# Designing an antibody Fv against nucleoid-associated protein TTHT_1101

The target is nucleoid-associated protein TTHT_1101 from Acidobacteriota: MADINFLMKQAKKMQQMLQKKLEELRVEATSGGGAVKVVLNGHKEVLSLKIEDDSIIEDKEMLEDLIVAALSEGYRKVDEEVESSMKGLGGLGFPGLF

The starting Fv, numbered sequentially along each chain: VH: EVQLQESGPSLVKPSQTLSLTCSVTGDSIKLNLVSWIRKFPGNKLEYMGYIFYSGSIYYHPSLKSRISITRDTSKNQYYLQLNSVTTEDTATYYCASGSHEVWGAGTTVTVSS VL: DIVLTQSPATLSVTPGDSVSLSCRASQSVRVDLHWYQQKSHESPRLLIKYINFRESGIPSRFSGSGSGTDFTLSINSVETEDFGMYFCQQDRKKPPTFGGGTKLEIK

Predicted starting complex, target first:
């Protein structure tokens, strides 16, 4: 029977490694052929949002749609990157952590 | 995988027009925009401008009166035109992807009489 | 234009040394600060994007840090292939700009 205190200590260490990896992750996503760009970290915090193509600024509804599209793509990419990272961490003997 | 390659003359006389081509090979779907960047003697780098996938263009304000960036999407080629060149336009010219992960090999252009 | 000032202009080291290269922005670039390496007769190579995110294939001896206006590229235990020019670059505000570079050379 594994020592539960040892297992909890290992789980906490693994959680700390995961949180650091999530904070350090950088995911770019774009919409409108590069007209809007966002950068997210693994916590899905928006670190940067830029309107790269000024020609869309005068069309408010298009700009709003492109921002939503870029964010949606960014969230999907973060989920993919986090899933890929979890597969590596899961191989360290912490099933169910992810 | 995407590769970029610049081509054009290596020598241009003052007051002439410099014309360069950036040829893109491989999977170009990742190109949101293509940038033109030059490196002067002395290692100073300068953005000249860039063209978005949409066809919209940004020009560096100091070059706006004499620069033109265009493309031919059927050939996967991007073009730089710089009018009225002087010896101060002597540089190595690069094209690069929008995220600047991929650069062309560069082409050195000397402006001299 | 945002001016990026890199220091030192030249850094002479022996392989195995650890070094820090500085980049200072004339105004905040938030997270939009990137590092490039350029060796003789080669194109620039993106090393680190968004302050501290290492590009795929870049050795772990390279790391970035900083915030806002003051940024550092660190190289732990310099290897012979690391000699060359290092540029910081911002794309927070148009036009995107590069620093003047730091030359890393063998002592």

All structures and binding changes here are computed predictions, not measurements.

1. Our model estimates that VL P96Y leaves binding about the same. Neither side chain makes steady contact with the target. Elsewhere, VH F52 picks up target A35, while several polar links disappear, including salt bridges to target K37 and K50. The starting design remains the parent sequence.

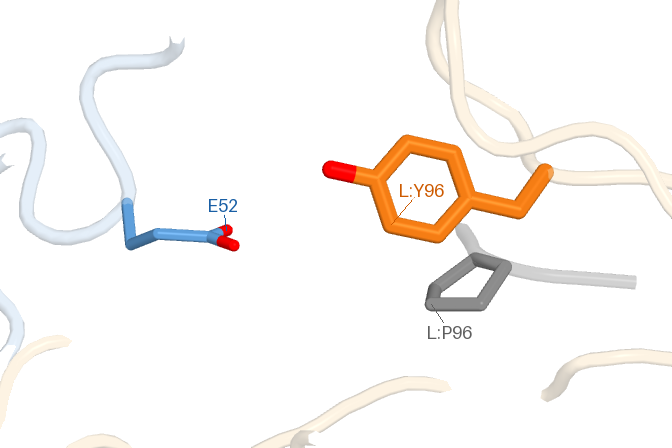
VL P96Y near target E52, with the old side chain gray, the new one orange and target residues blue. In every panel, a dashed line is a polar contact in that particular model; the text counts only contacts that most of the models share.

2. VH F52N/Y53F with VL Y50S/F53T probably binds far more loosely than the parent sequence, and is dropped. In the parent, the VH rings rest against target G33, G34, E52 and D53, and the VL rings cover target L25, R26, E28 and V39. The variant has no reliable pose, so lost aromatic packing is only a plausible explanation.

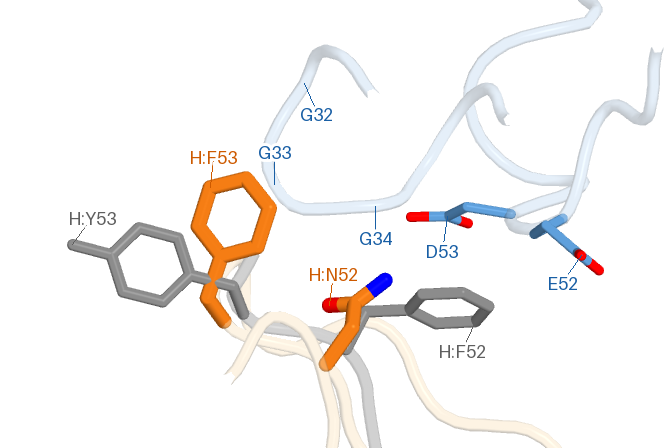
VH F52N/Y53F overlaid on the parent's pose, with target G32, G33, G34, E52 and D53.

3. Here's the deal with VH N32D plus VL F53G: it is predicted to bind better, and becomes the parent sequence. In CDR-H1, D32 keeps the asparagine's hydrogen bond to target T30. In CDR-L2, glycine gives up the ring's packing against target L25 and R26, but VL K49 now leans on that arginine and VL Y50 gains a backbone hydrogen bond to it. Removing the ring may let the loop settle closer, though either substitution could be responsible.

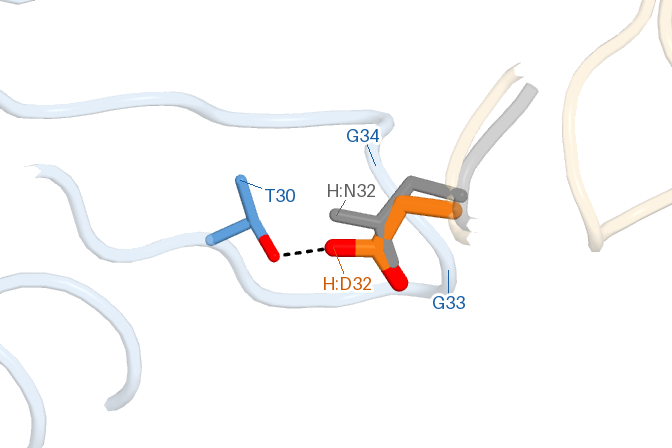
VH N32D with target T30, G33 and G34.

4. For VH F52Y with VL K49H/Y50E/K94S, the predicted verdict is strongly destabilizing for binding, so the parent stays. No trustworthy pose emerges. VL K49 and Y50 had both held target R26, and VL K94 had bonded to the backbone of target E52. Glutamate at VL 50 would also face target E28, a possible source of repulsion.

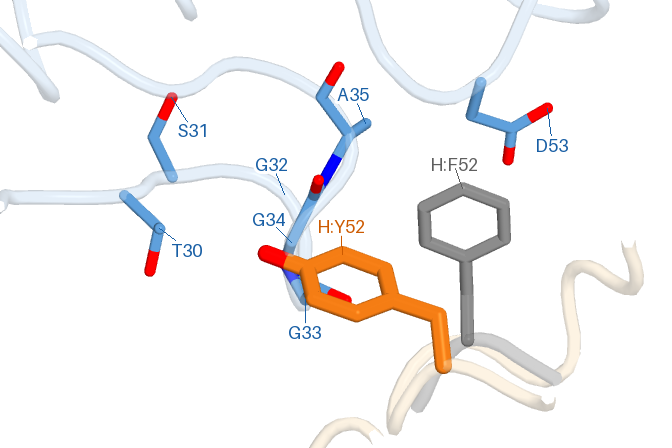
VH F52Y overlaid on the parent's pose, with target T30 through A35 and D53.

5. Our model estimates that VH Y53Q/S56A with VL N52K/K94R boosts binding, and all four substitutions carry forward. VL K52 trades a hydrogen bond to target R26 for a salt bridge with E23 and packing against E24, a sensible fit for this acidic stretch of helix. VH Q53 keeps the backbone hydrogen bond to target G33, which needs no ring. VH A56 touches target D53 instead of hydrogen bonding to it, and VL R94 retains the link to target E52's backbone. The salt bridge is an appealing explanation, but is not tested alone.

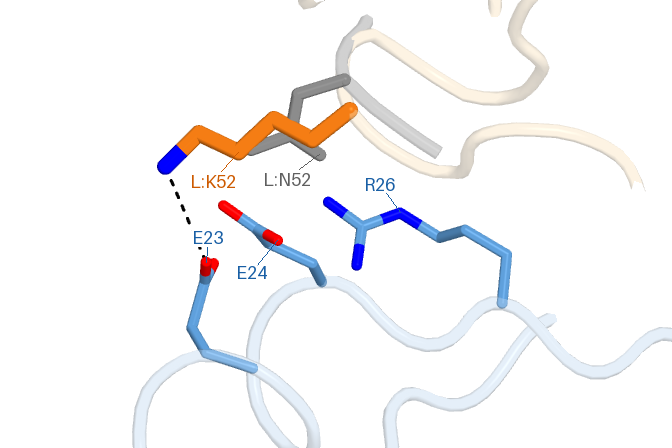
VL N52K with target E23, E24 and R26.

6. VL Y50W/G53A is probably much looser than the parent sequence, and is set aside. Tryptophan still covers target R26, E28 and V39, but lacks tyrosine's hydrogen bond to E28 and its backbone bond to R26. VL A53 now presses against that arginine, VL K49 loses touch with it, and VL K52 sits near its like charge. Together, the larger side chains may unsettle CDR-L2.

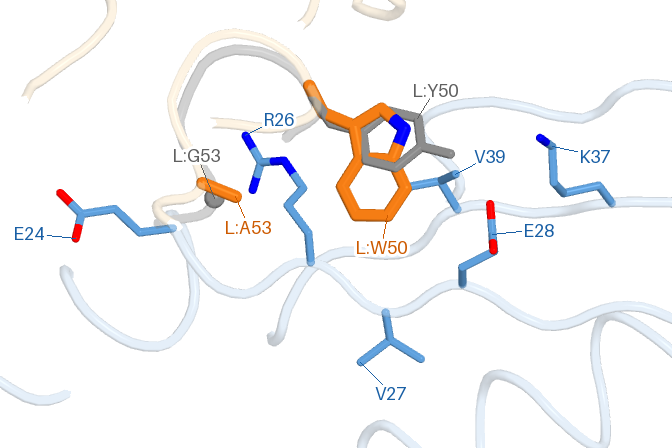
VL Y50W/G53A with target E24, R26, E28 and V39.

7. VH A56S/E101D with VL R30L/G53A is expected to bind much worse, and the parent stands. VH S56 regains hydrogen bonds to target D53 and S55, but VH Q53 and S54 lose their backbone bonds to target G33. VH 101 and VL 30 make no steady contact before or after. VL A53 again meets target R26, making it a suspect shared with the previous variant, though an unproven one.

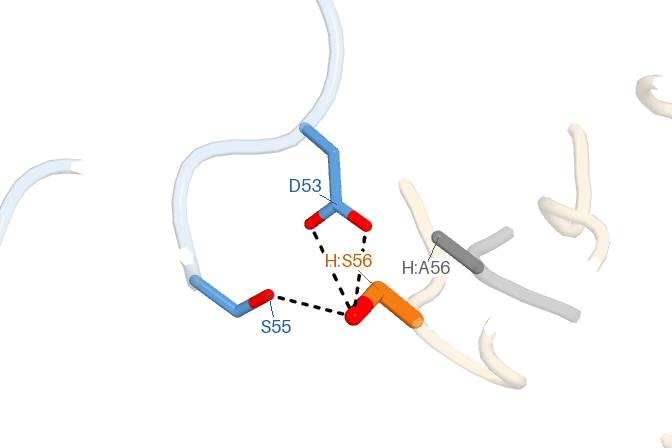
VH A56S with target D53 and S55.

8. VH F52H/S54L/S99N with VL Y50M comes out as strongly destabilizing for predicted binding, and is not kept. VL M50 reaches target R26, V39 and L47 but abandons E28, which VH 99 only grazes as either residue. VH H52 bonds to the backbone of target G34, yet VH 53 and 54 lose their backbone bonds to G33, and VH D32 lets go of target T30. Both chains seem to lose anchors.

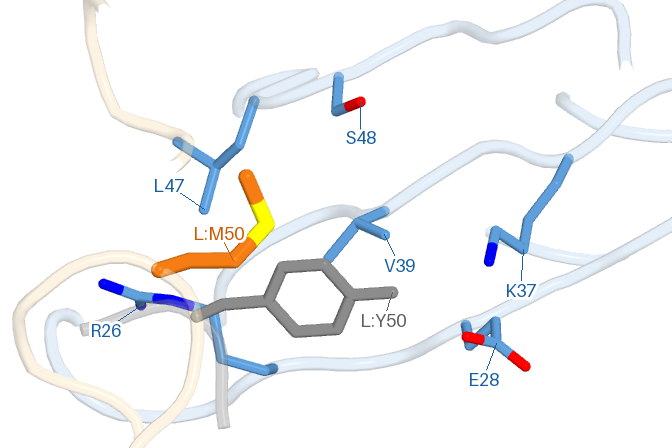
VL Y50M with target R26, E28, V39 and L47.

9. Our model estimates that VH S54M with VL Y50L sharply diminishes binding, so the parent is unchanged. Methionine lies against target G33 without serine's backbone hydrogen bond. Leucine keeps target R26 and V39 but has no hydroxyl to offer E28. The same positions changed in the previous variant, suggesting that hydrophobic contact is a poor replacement for one or both hydrogen bonds.

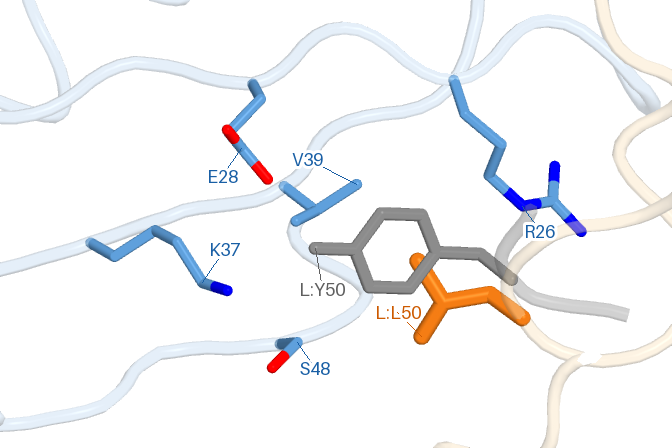
VL Y50L with target R26, E28 and V39.

10. VL D91Y is probably indistinguishable from the parent sequence, which stays. In CDR-L3, aspartate forms salt bridges with target K37 and K50. Tyrosine gives these up, keeps the backbone hydrogen bond to K50 and rests against target E52. Either the new packing compensates, or those salt bridges contribute little.

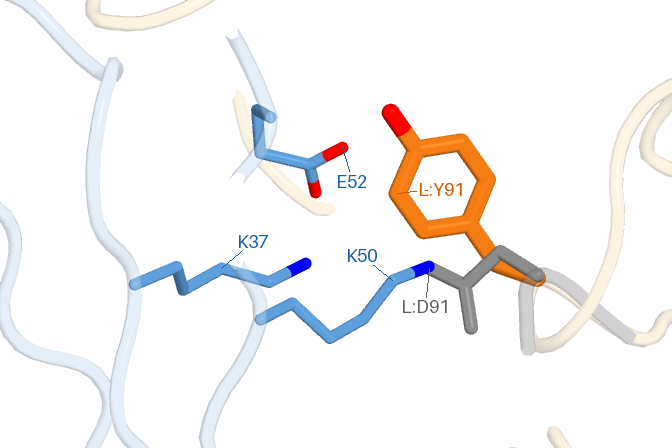
VL D91Y with target K37, K50 and E52.

11. VH F52L is predicted to bind the target better, and becomes the parent sequence. Leucine keeps the ring's contacts with target G34 and E52 and adds D53. Nearby, VH Y50 now packs against target E52 and hydrogen bonds to both its side chain and backbone. VL R94 loses its bond to that backbone, and VL D91 its salt bridge to target K37. The smaller hydrophobic side chain plausibly lets CDR-H2 fit more snugly against these target loops.

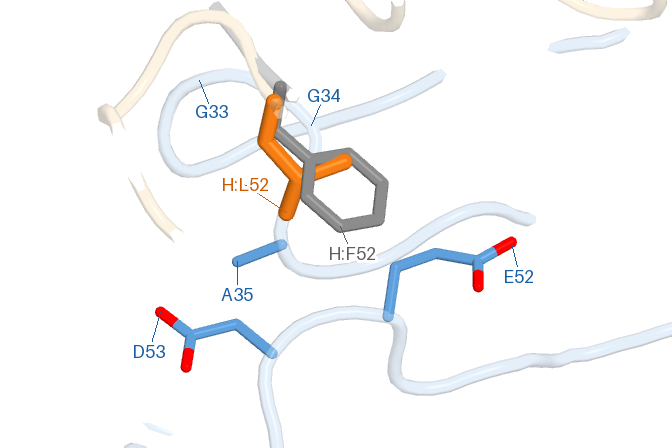
VH F52L with target G33, G34, E52 and D53.

12. The computed verdict on VL K52Y/R94H is destabilizing for binding, and it is dropped. Y52 lies against target E24 and R26 but forfeits the salt bridge to E23. H94 only brushes target E52, whereas the parent's arginine now pairs with target D54. VL D91 regains target K37, but that apparently cannot make up for removing positive charge opposite these acidic patches.

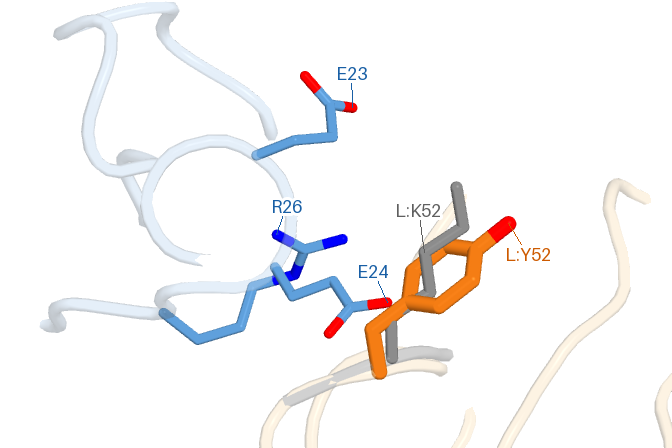
VL K52Y with target E23, E24 and R26.

13. Our model estimates that VL D32I diminishes binding, so aspartate stays. This CDR-L1 residue hydrogen bonds to target S48, while isoleucine merely rests against target S48 and K50. VL D91 also ends up near the like-charged target E52, and VH Y50 loses its packing there. This polar patch of strand seems to prefer a hydrogen-bonding partner.

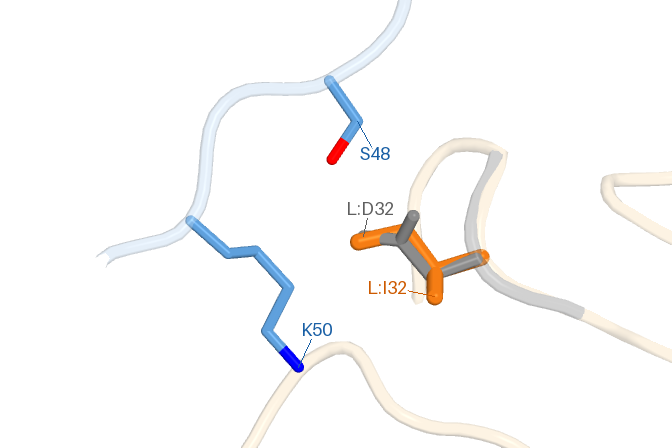
VL D32I with target S48 and K50.

14. VH A56Y probably binds about as tightly as the parent sequence, and is not adopted. Alanine touches only target D53, while tyrosine spreads across E52, D53 and D54 and hydrogen bonds to D54. The contacts do not explain why this brings no gain.

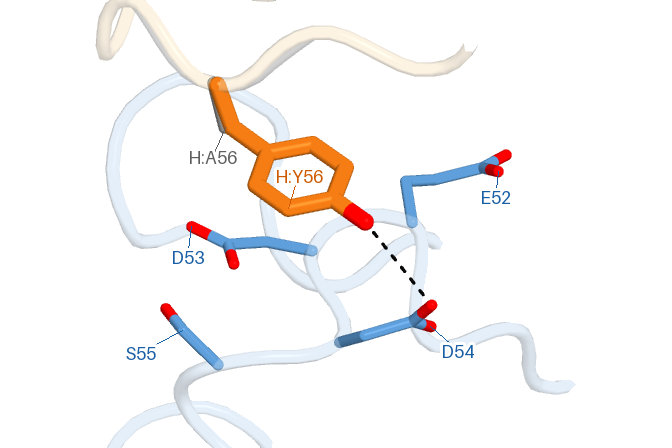
VH A56Y with target E52, D53, D54 and S55.

15. VL V31A/Y50N/D91E/R94Y is expected to bind far worse, and the parent stands. The substitutions alter residues that held target L47 (VL V31), R26, E28 and V39 (VL Y50), K50 (VL D91) and D54 (VL R94). Without a dependable pose, the loss cannot be traced to any one of them.

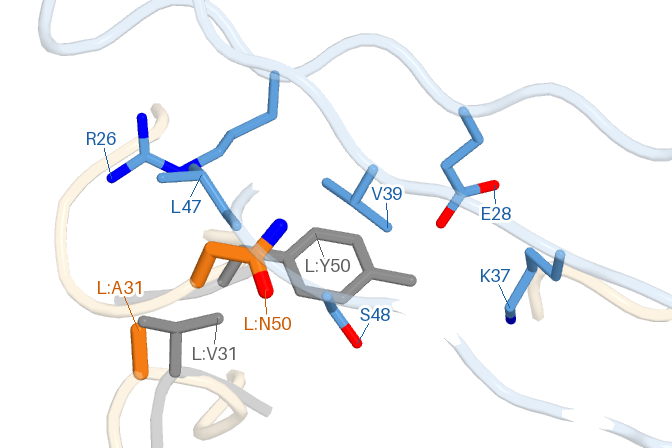
VL V31A/Y50N overlaid on the parent's pose, with target R26, E28, V39 and L47.

The best design comes from variant 11, carrying VH N32D/F52L/Y53Q/S56A and VL N52K/F53G/K94R. It has a confidently modelled interface and is predicted to bind far better than the start.

Its sequence: VH: EVQLQESGPSLVKPSQTLSLTCSVTGDSIKLDLVSWIRKFPGNKLEYMGYILQSGAIYYHPSLKSRISITRDTSKNQYYLQLNSVTTEDTATYYCASGSHEVWGAGTTVTVSS VL: DIVLTQSPATLSVTPGDSVSLSCRASQSVRVDLHWYQQKSHESPRLLIKYIKGRESGIPSRFSGSGSGTDFTLSINSVETEDFGMYFCQQDRKRPPTFGGGTKLEIK

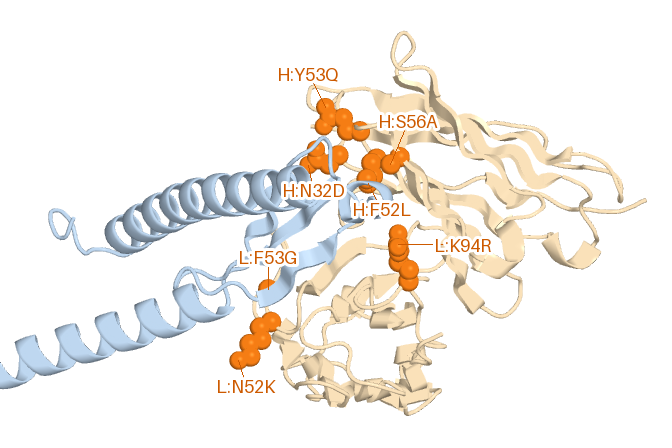
The final complex, with the target pale blue, the binder pale orange and side chains that differ from the start as orange spheres.

So what does this target want? The predictions favor tyrosine at VL 50, its ring against target R26 and V39 and its hydroxyl bonded to E28. Every variant replacing it fares far worse, although all carry other substitutions too. They also favor glycine at VL 53, aspartate at VL 32 for target S48, and positive side chains at VL 52 and 94 facing target E23 and D54.

On VH, the clearest predicted gain is leucine at 52, which accompanies Y50 engaging target E52. The favored design also keeps D32 bonded to target T30, and the backbones of Q53 and S54 bonded to target G33.

Tyrosine at VH 56, VL 91 or VL 96 makes little predicted difference. The models argue against isoleucine at VL 32 and, more tentatively, against bulky hydrophobic residues at VH 54, alanine at VL 53, and removing the positive charges at VL 52 and 94 together.